A phenylalanine at the end of a helix, flanked by an arginine and a glycine, marks this site on the LigA subunit of the aromatic-ring opening dioxygenase LigAB, from the Rhizobium/Agrobacterium group. The binder is a nanobody, numbered sequentially along its chain rather than by an antibody scheme.

Target: MSDTEVARFMVGVSMDAAALQRFHANPDAELKRFGISDSAAKIIKSKDAPAIHKAIKTNFGANAAADTVNVVVVVL

Starting nanobody: DVQLQASGGGSVQAGGSLRLSCVASQNVFTGGSAGWYRQVPGSQRERVALINPFGTFYAGSVEGRFTISRDNAKNSIYLQMNNLKPEDSAVYYCRAVDEGDYWGQGTQVTVSS

Computed backbone of the complex, before any changes:
Amino acid sequence: MSDTEVARFMVGVSMDAAALQRFHANPDAELKRFGISDSAAKIIKSKDAPAIHKAIKTNFGANAAADTVNVVVVVL
Amino acid sequence: DVQLQASGGGSVQAGGSLRLSCVASQNVFTGGSAGWYRQVPGSQRERVALINPFGTFYAGSVEGRFTISRDNAKNSIYLQMNNLKPEDSAVYYCRAVDEGDYWGQGTQVTVSS
Repeated sequence: MSDTEVARFMVGVSMDAAALQRFHANPDAELKRFGISDSAAKIIKSKDAPAIHKAIKTNFGANAAADTVNVVVVVL
Repeated sequence: DVQLQASGGGSVQAGGSLRLSCVASQNVFTGGSAGWYRQVPGSQRERVALINPFGTFYAGSVEGRFTISRDNAKNSIYLQMNNLKPEDSAVYYCRAVDEGDYWGQGTQVTVSS
């Protein structure tokens, strides 16, 4: 599901400084490097913070994604 | 140049199992993503399974039946395919994306009803 890919990418990249640096430098290349589907990539590149927050909360729940605002701010 | 060699395809009755293997000539499965794709004639290649640092991902049609795994010491990925159905019949391709984008030559899977 594209929501699952979006959520895992956002959280995972926020925790990996090298991946984060590469993503900021060339988002398309980093999304391709991790095999992100076209539909998930579109959501991430749209920078739709509310949609991304929702995807994180749905896939990690309140307990797992305690600071979804910080994840979105760091990655986007 | 990086070469990926896929193997393990064949013919099997519906309900059966197959295990696909993909061996790389260099370490290309650890830096980015690795996966299995399949294609039937006349259709686009579809992602079946993917492994990356963020987890594993499966097409809905194979979830619960297929398992991707990686053995970094052998530069290999695998696809365990259980409870096979006729609609799983396809050429299966392995792929690695690291600094480059590499594909294997494919291995045919044929599932008879």

That phenylalanine is the target's F34. It follows K32 and R33 and leads into a loop at G35, while another helical stretch contributes T4, E5, R8, F9, G12 and V13. Every structure and binding effect described here is calculated, not measured. Each design is compared with the baseline, the best design so far, which is initially the starting nanobody.

What does S33→F do in the nanobody's CDR1?

Result: The replacement is computed to be strongly unfavorable. The serine hydrogen-bonds to the target's backbone at R33 and G35 and rests against F34. With phenylalanine, no reliable pose emerges, probably because the ring lacks the hydroxyl and needs more room.

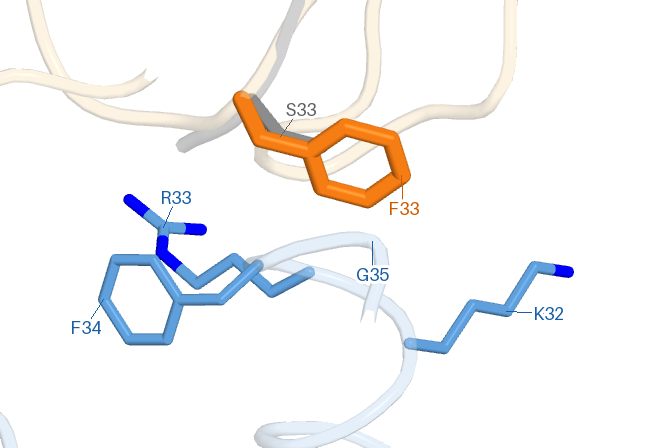
S33→F overlaid on the baseline pose near target K32 to G35, with the old side chain gray, the new one orange and target residues blue. Only one of the repeated predictions is pictured each time, with dashes for its possible hydrogen bonds; the text counts only contacts that most of the models share.

How does L50→N + R95→Y, in CDR2 and CDR3, fare?

Result: This pair is computed to be highly unfavorable. In the baseline, L50 lies against target G35, and R95 sits near the similarly charged target K32. The new design has no dependable placement, and this comparison cannot apportion the blame.

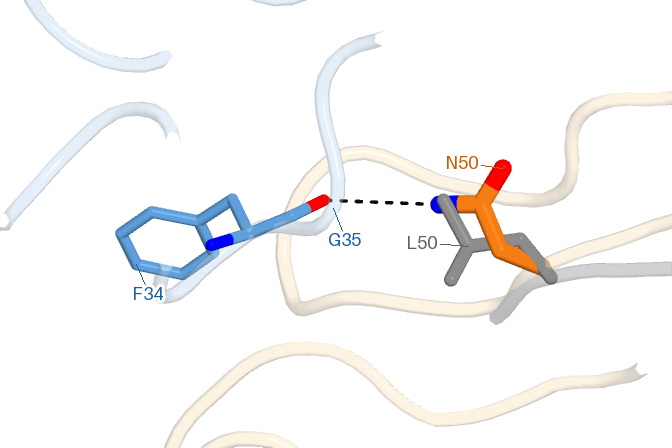
L50→N beside target F34 and G35.

What about G32→L in CDR1?

Result: Leucine here is computed to be very unfavorable. The glycine only grazes target R33 and F34, yet replacing it leaves the pose uncertain. The loop may need glycine's flexibility or its lack of bulk.

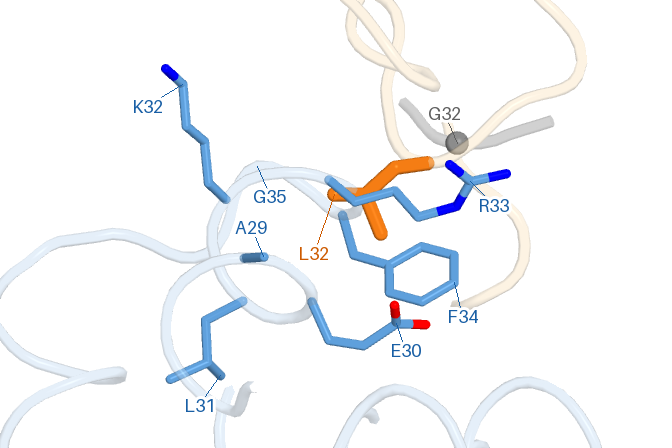
G32→L overlaid on the baseline pose, near target A29 to G35.

What happens with F54→K in CDR2?

Result: The change is computed to be strongly unfavorable. The phenylalanine nestles against target R8, F9, G12, V13 and F34, whereas the lysine design finds no convincing pose. A positive charge is presumably a poor match for a largely nonpolar patch bordered by arginine.

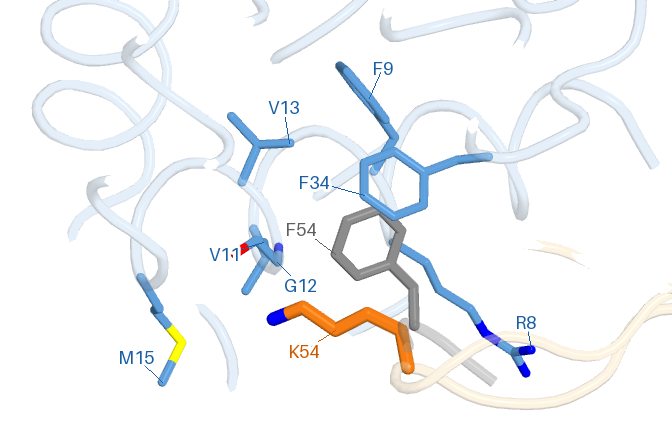
F54→K overlaid on the baseline pose, with target R8, F9, G12, V13 and F34.

How does S33→W in CDR1 compare?

Result: Tryptophan is computed to be markedly unfavorable. Serine's hydrogen bonds to the target backbone give way to an unresolved binding mode. The indole can donate a hydrogen bond, but is probably too large to sit so close to that backbone.

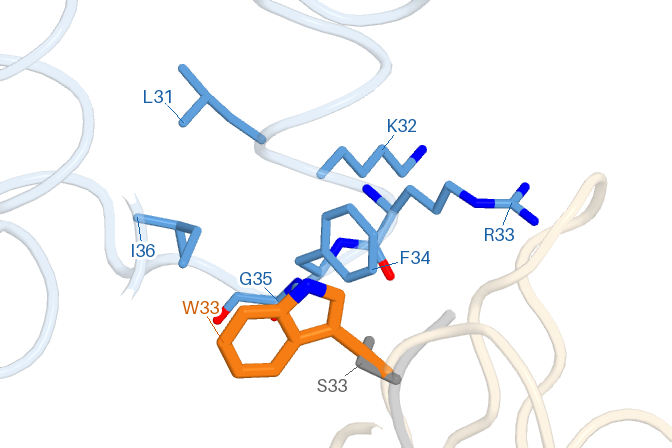
S33→W overlaid on the baseline pose, near target L31 to I36.

What is the effect of L50→R in CDR2?

Result: It is computed to be unfavorable by a wide margin. Leucine covers target G35, and with arginine the complex cannot be placed reliably. Glycine offers no side chain to pair with, so a compact nonpolar neighbor may suit it better than a long, charged one.

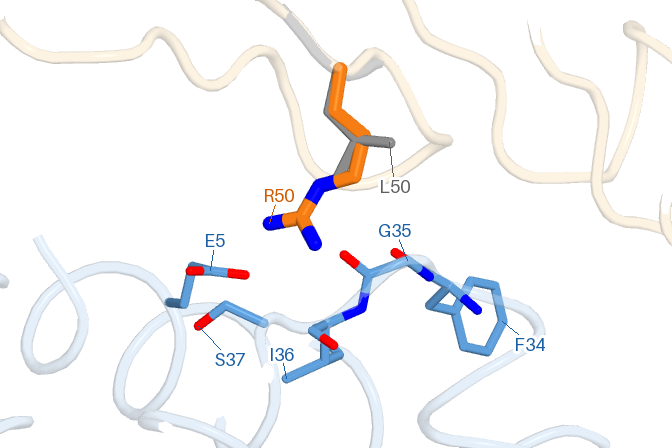
L50→R overlaid on the baseline pose, near target E5 and F34 to S37.

And S33→Y in CDR1?

Result: This design is computed to be strongly unfavorable. No trustworthy pose replaces the serine's close fit against target R33, F34 and G35. Tyrosine keeps a hydroxyl but holds it much farther out, suggesting that size matters as well as polarity.

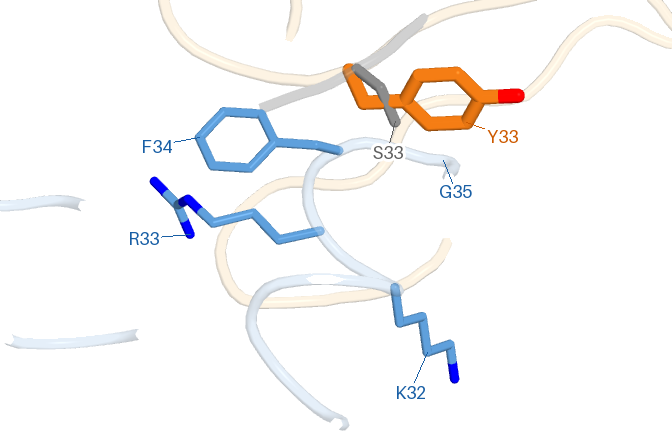
S33→Y overlaid on the baseline pose, near target K32 to G35.

What comes of S33→W + E99→Y, in CDR1 and CDR3?

Result: Together they are computed to be highly unfavorable. The baseline's S33 bonds to the target backbone, while E99 only brushes target R33. The pose becomes uncertain, as with S33→W alone, so little can be learned about the tyrosine.

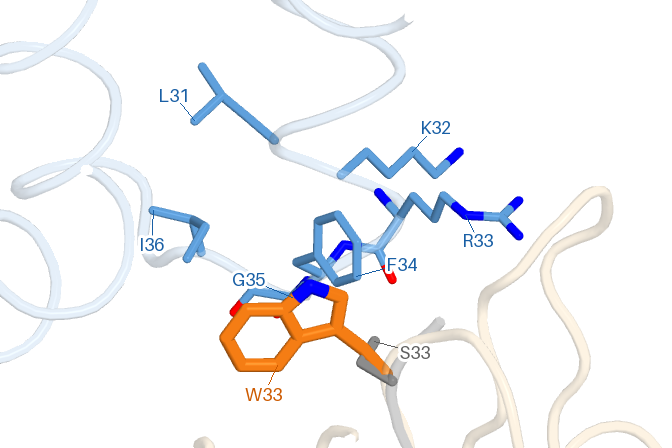
S33→W from this pair, overlaid on the baseline pose near target L31 to I36.

How about F54→W + E99→D, in CDR2 and CDR3?

Result: The combination is computed to be favorable and becomes the baseline. W54 meets the same target residues as the phenylalanine, and its broader ring may cover them more fully. D99 forms a salt bridge with target R33, which E99 hardly reached, while the nanobody's D98 loses its own bridge to that arginine. Either replacement, or both, could supply the gain.

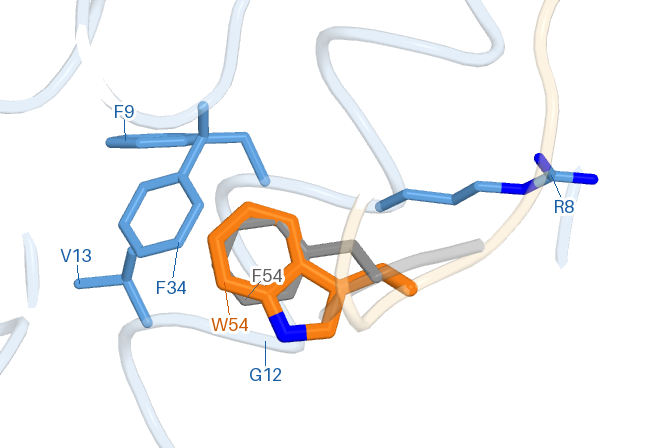
F54→W against target R8, F9, G12, V13 and F34.

What does F57→L do in CDR2?

Result: Leucine is computed to be favorable, and it joins W54 and D99 in the baseline. The phenylalanine touches target T4, E5 and R8, while leucine keeps only T4 and E5. These contacts do not explain the improvement.

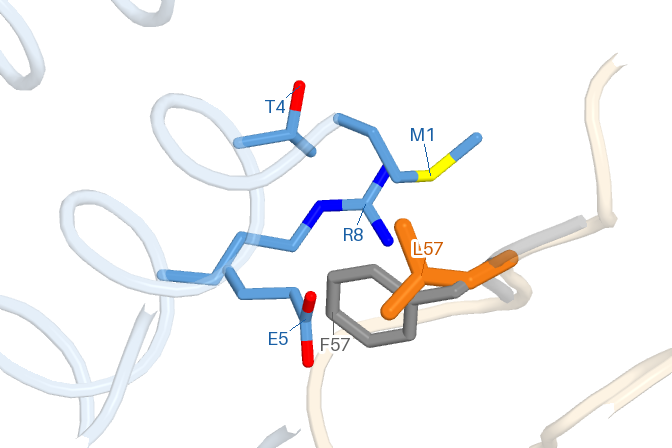
F57→L near target M1, T4, E5 and R8.

How does D98→K in CDR3 fare?

Result: The charge reversal is computed to be very unfavorable. In this baseline, D98 hydrogen-bonds to target R33 through its own backbone, and the lysine design has no reliable pose. Lysine retains that backbone, so repulsion from the arginine or a shifted loop is a plausible cause.

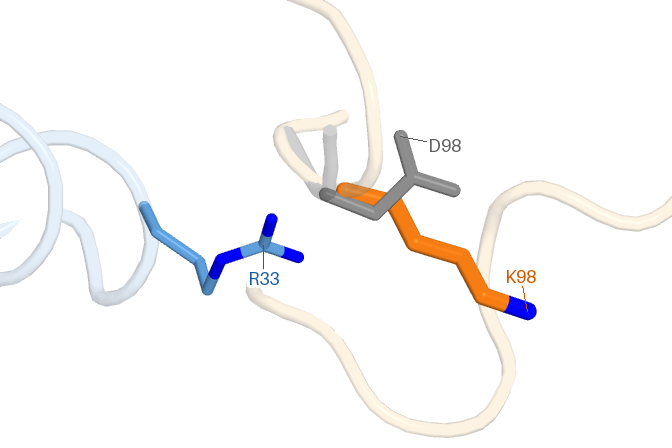
D98→K beside target R33.

What follows from L57→Y in CDR2?

Result: This replacement is computed to be favorable, so Y57 enters the baseline. Leucine lies against target T4 and E5, whereas tyrosine lies against E5 and R8. A ring with a polar tip may suit these charged neighbors better than leucine or phenylalanine, although the model shows no hydrogen bond from it.

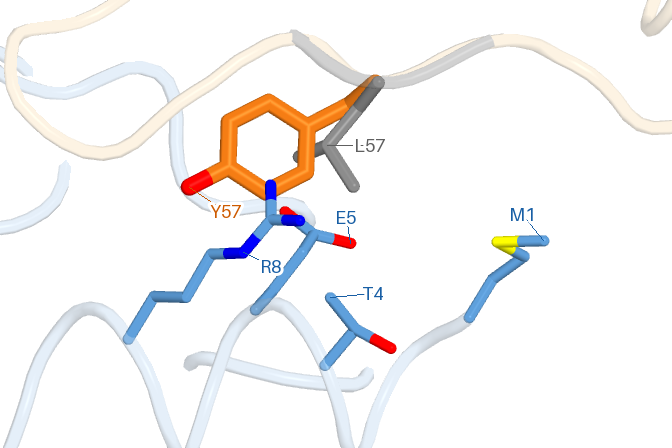
L57→Y near target M1, T4, E5 and R8.

What about G55→K + V97→Q, in CDR2 and CDR3?

Result: The pair is computed to be strongly unfavorable. G55 scarcely meets target R8, but K55 presses against T4 and R8, bringing positive charges together. Q97 trades valine's packing against target K32 for a hydrogen bond to its backbone, and still touches R33.

Elsewhere, the nanobody's T56 and Y57 lose their contacts with target R8, and D98 loses its hydrogen bond to target R33. Both loops appear disturbed, so neither replacement can be singled out.

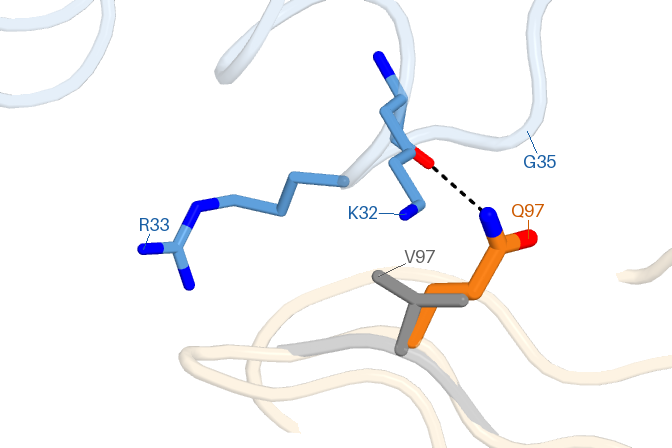
V97→Q near target K32, R33 and G35.

What does R95→Y in CDR3 do by itself?

Result: Alone, it is computed to be highly unfavorable. Removing a positive charge near target K32 might seem helpful, yet no dependable pose remains. The contacts give no explanation, though the arginine may support the shape of CDR3.

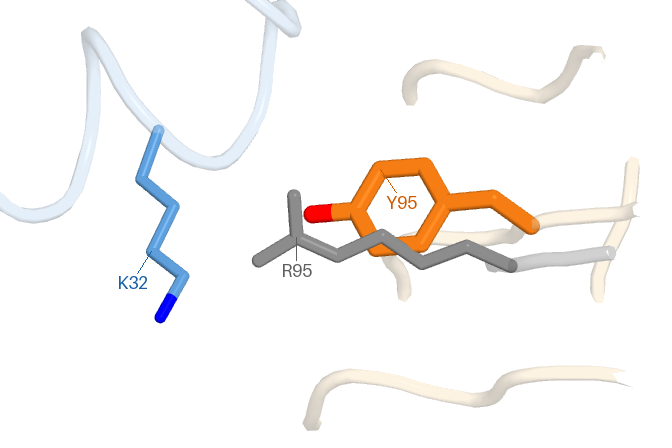
R95→Y beside target K32.

How does V97→Y in CDR3 compare?

Result: Tyrosine is computed to be markedly unfavorable. Like valine, it rests against target K32 and R33. However, the nanobody's D99 loses its salt bridge with R33, and D101 loses both its salt bridge and its packing with K32. The larger ring probably displaces these pairings.

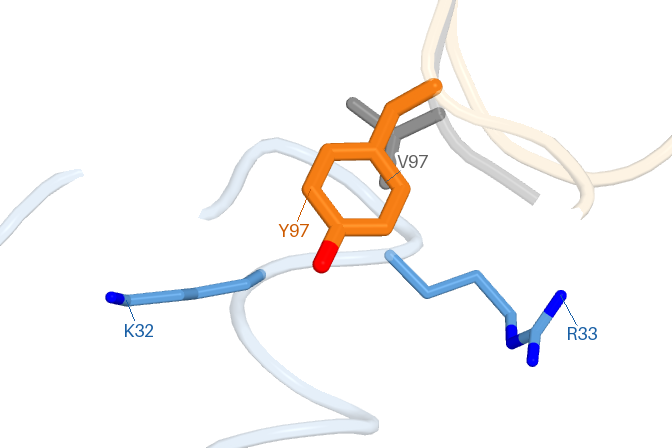
V97→Y against target K32 and R33.

And V97→E in CDR3?

Result: Glutamate is computed to be strongly unfavorable. Valine's packing against target K32 and R33 gives way to an uncertain pose, despite the complementary charge. Together with the tyrosine design, this suggests a position that prefers a compact nonpolar side chain.

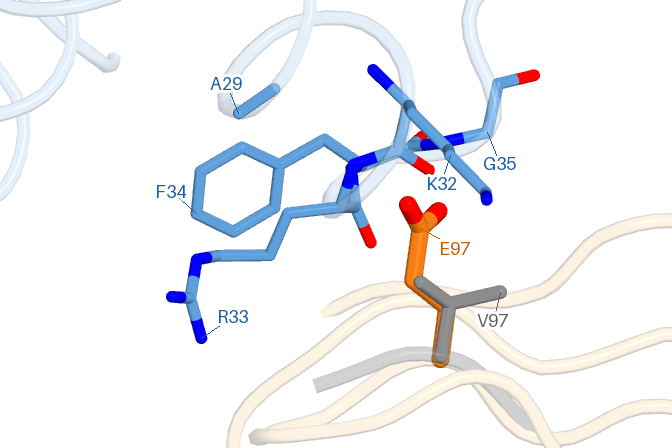
V97→E overlaid on the baseline pose, near target A29 and K32 to G35.

The best design overall carries F54→W + F57→Y + E99→D. It is predicted to bind far better than the starting nanobody, with a confidently modelled interface.

Final nanobody: DVQLQASGGGSVQAGGSLRLSCVASQNVFTGGSAGWYRQVPGSQRERVALINPWGTYYAGSVEGRFTISRDNAKNSIYLQMNNLKPEDSAVYYCRAVDDGDYWGQGTQVTVSS

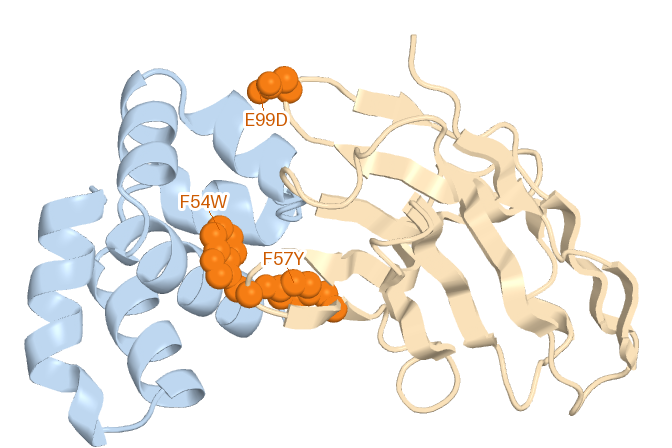
The whole final complex, with the target pale blue, the nanobody pale orange and the side chains that differ from the start as orange spheres.

The predictions favor a close fit along the target's R33 to G35 backbone. On the nanobody, that means a small hydrogen-bonding serine at 33, glycine at 32 and leucine at 50, with R47 and N52 adding hydrogen bonds. The target patch around F9, V13 and F34 suits a large aromatic at nanobody position 54, and target E5 and R8 suit tyrosine at 57. Target K32 and R33 are best met by a compact V97 and the acidic D98, D99 and D101, with R95 retained.

The predictions argue against aromatics at nanobody position 33, bulk at 32 or 97, and positive charge at 50, 54 or 98. Lysine at 55 is also suspect, though it appears only in a pair.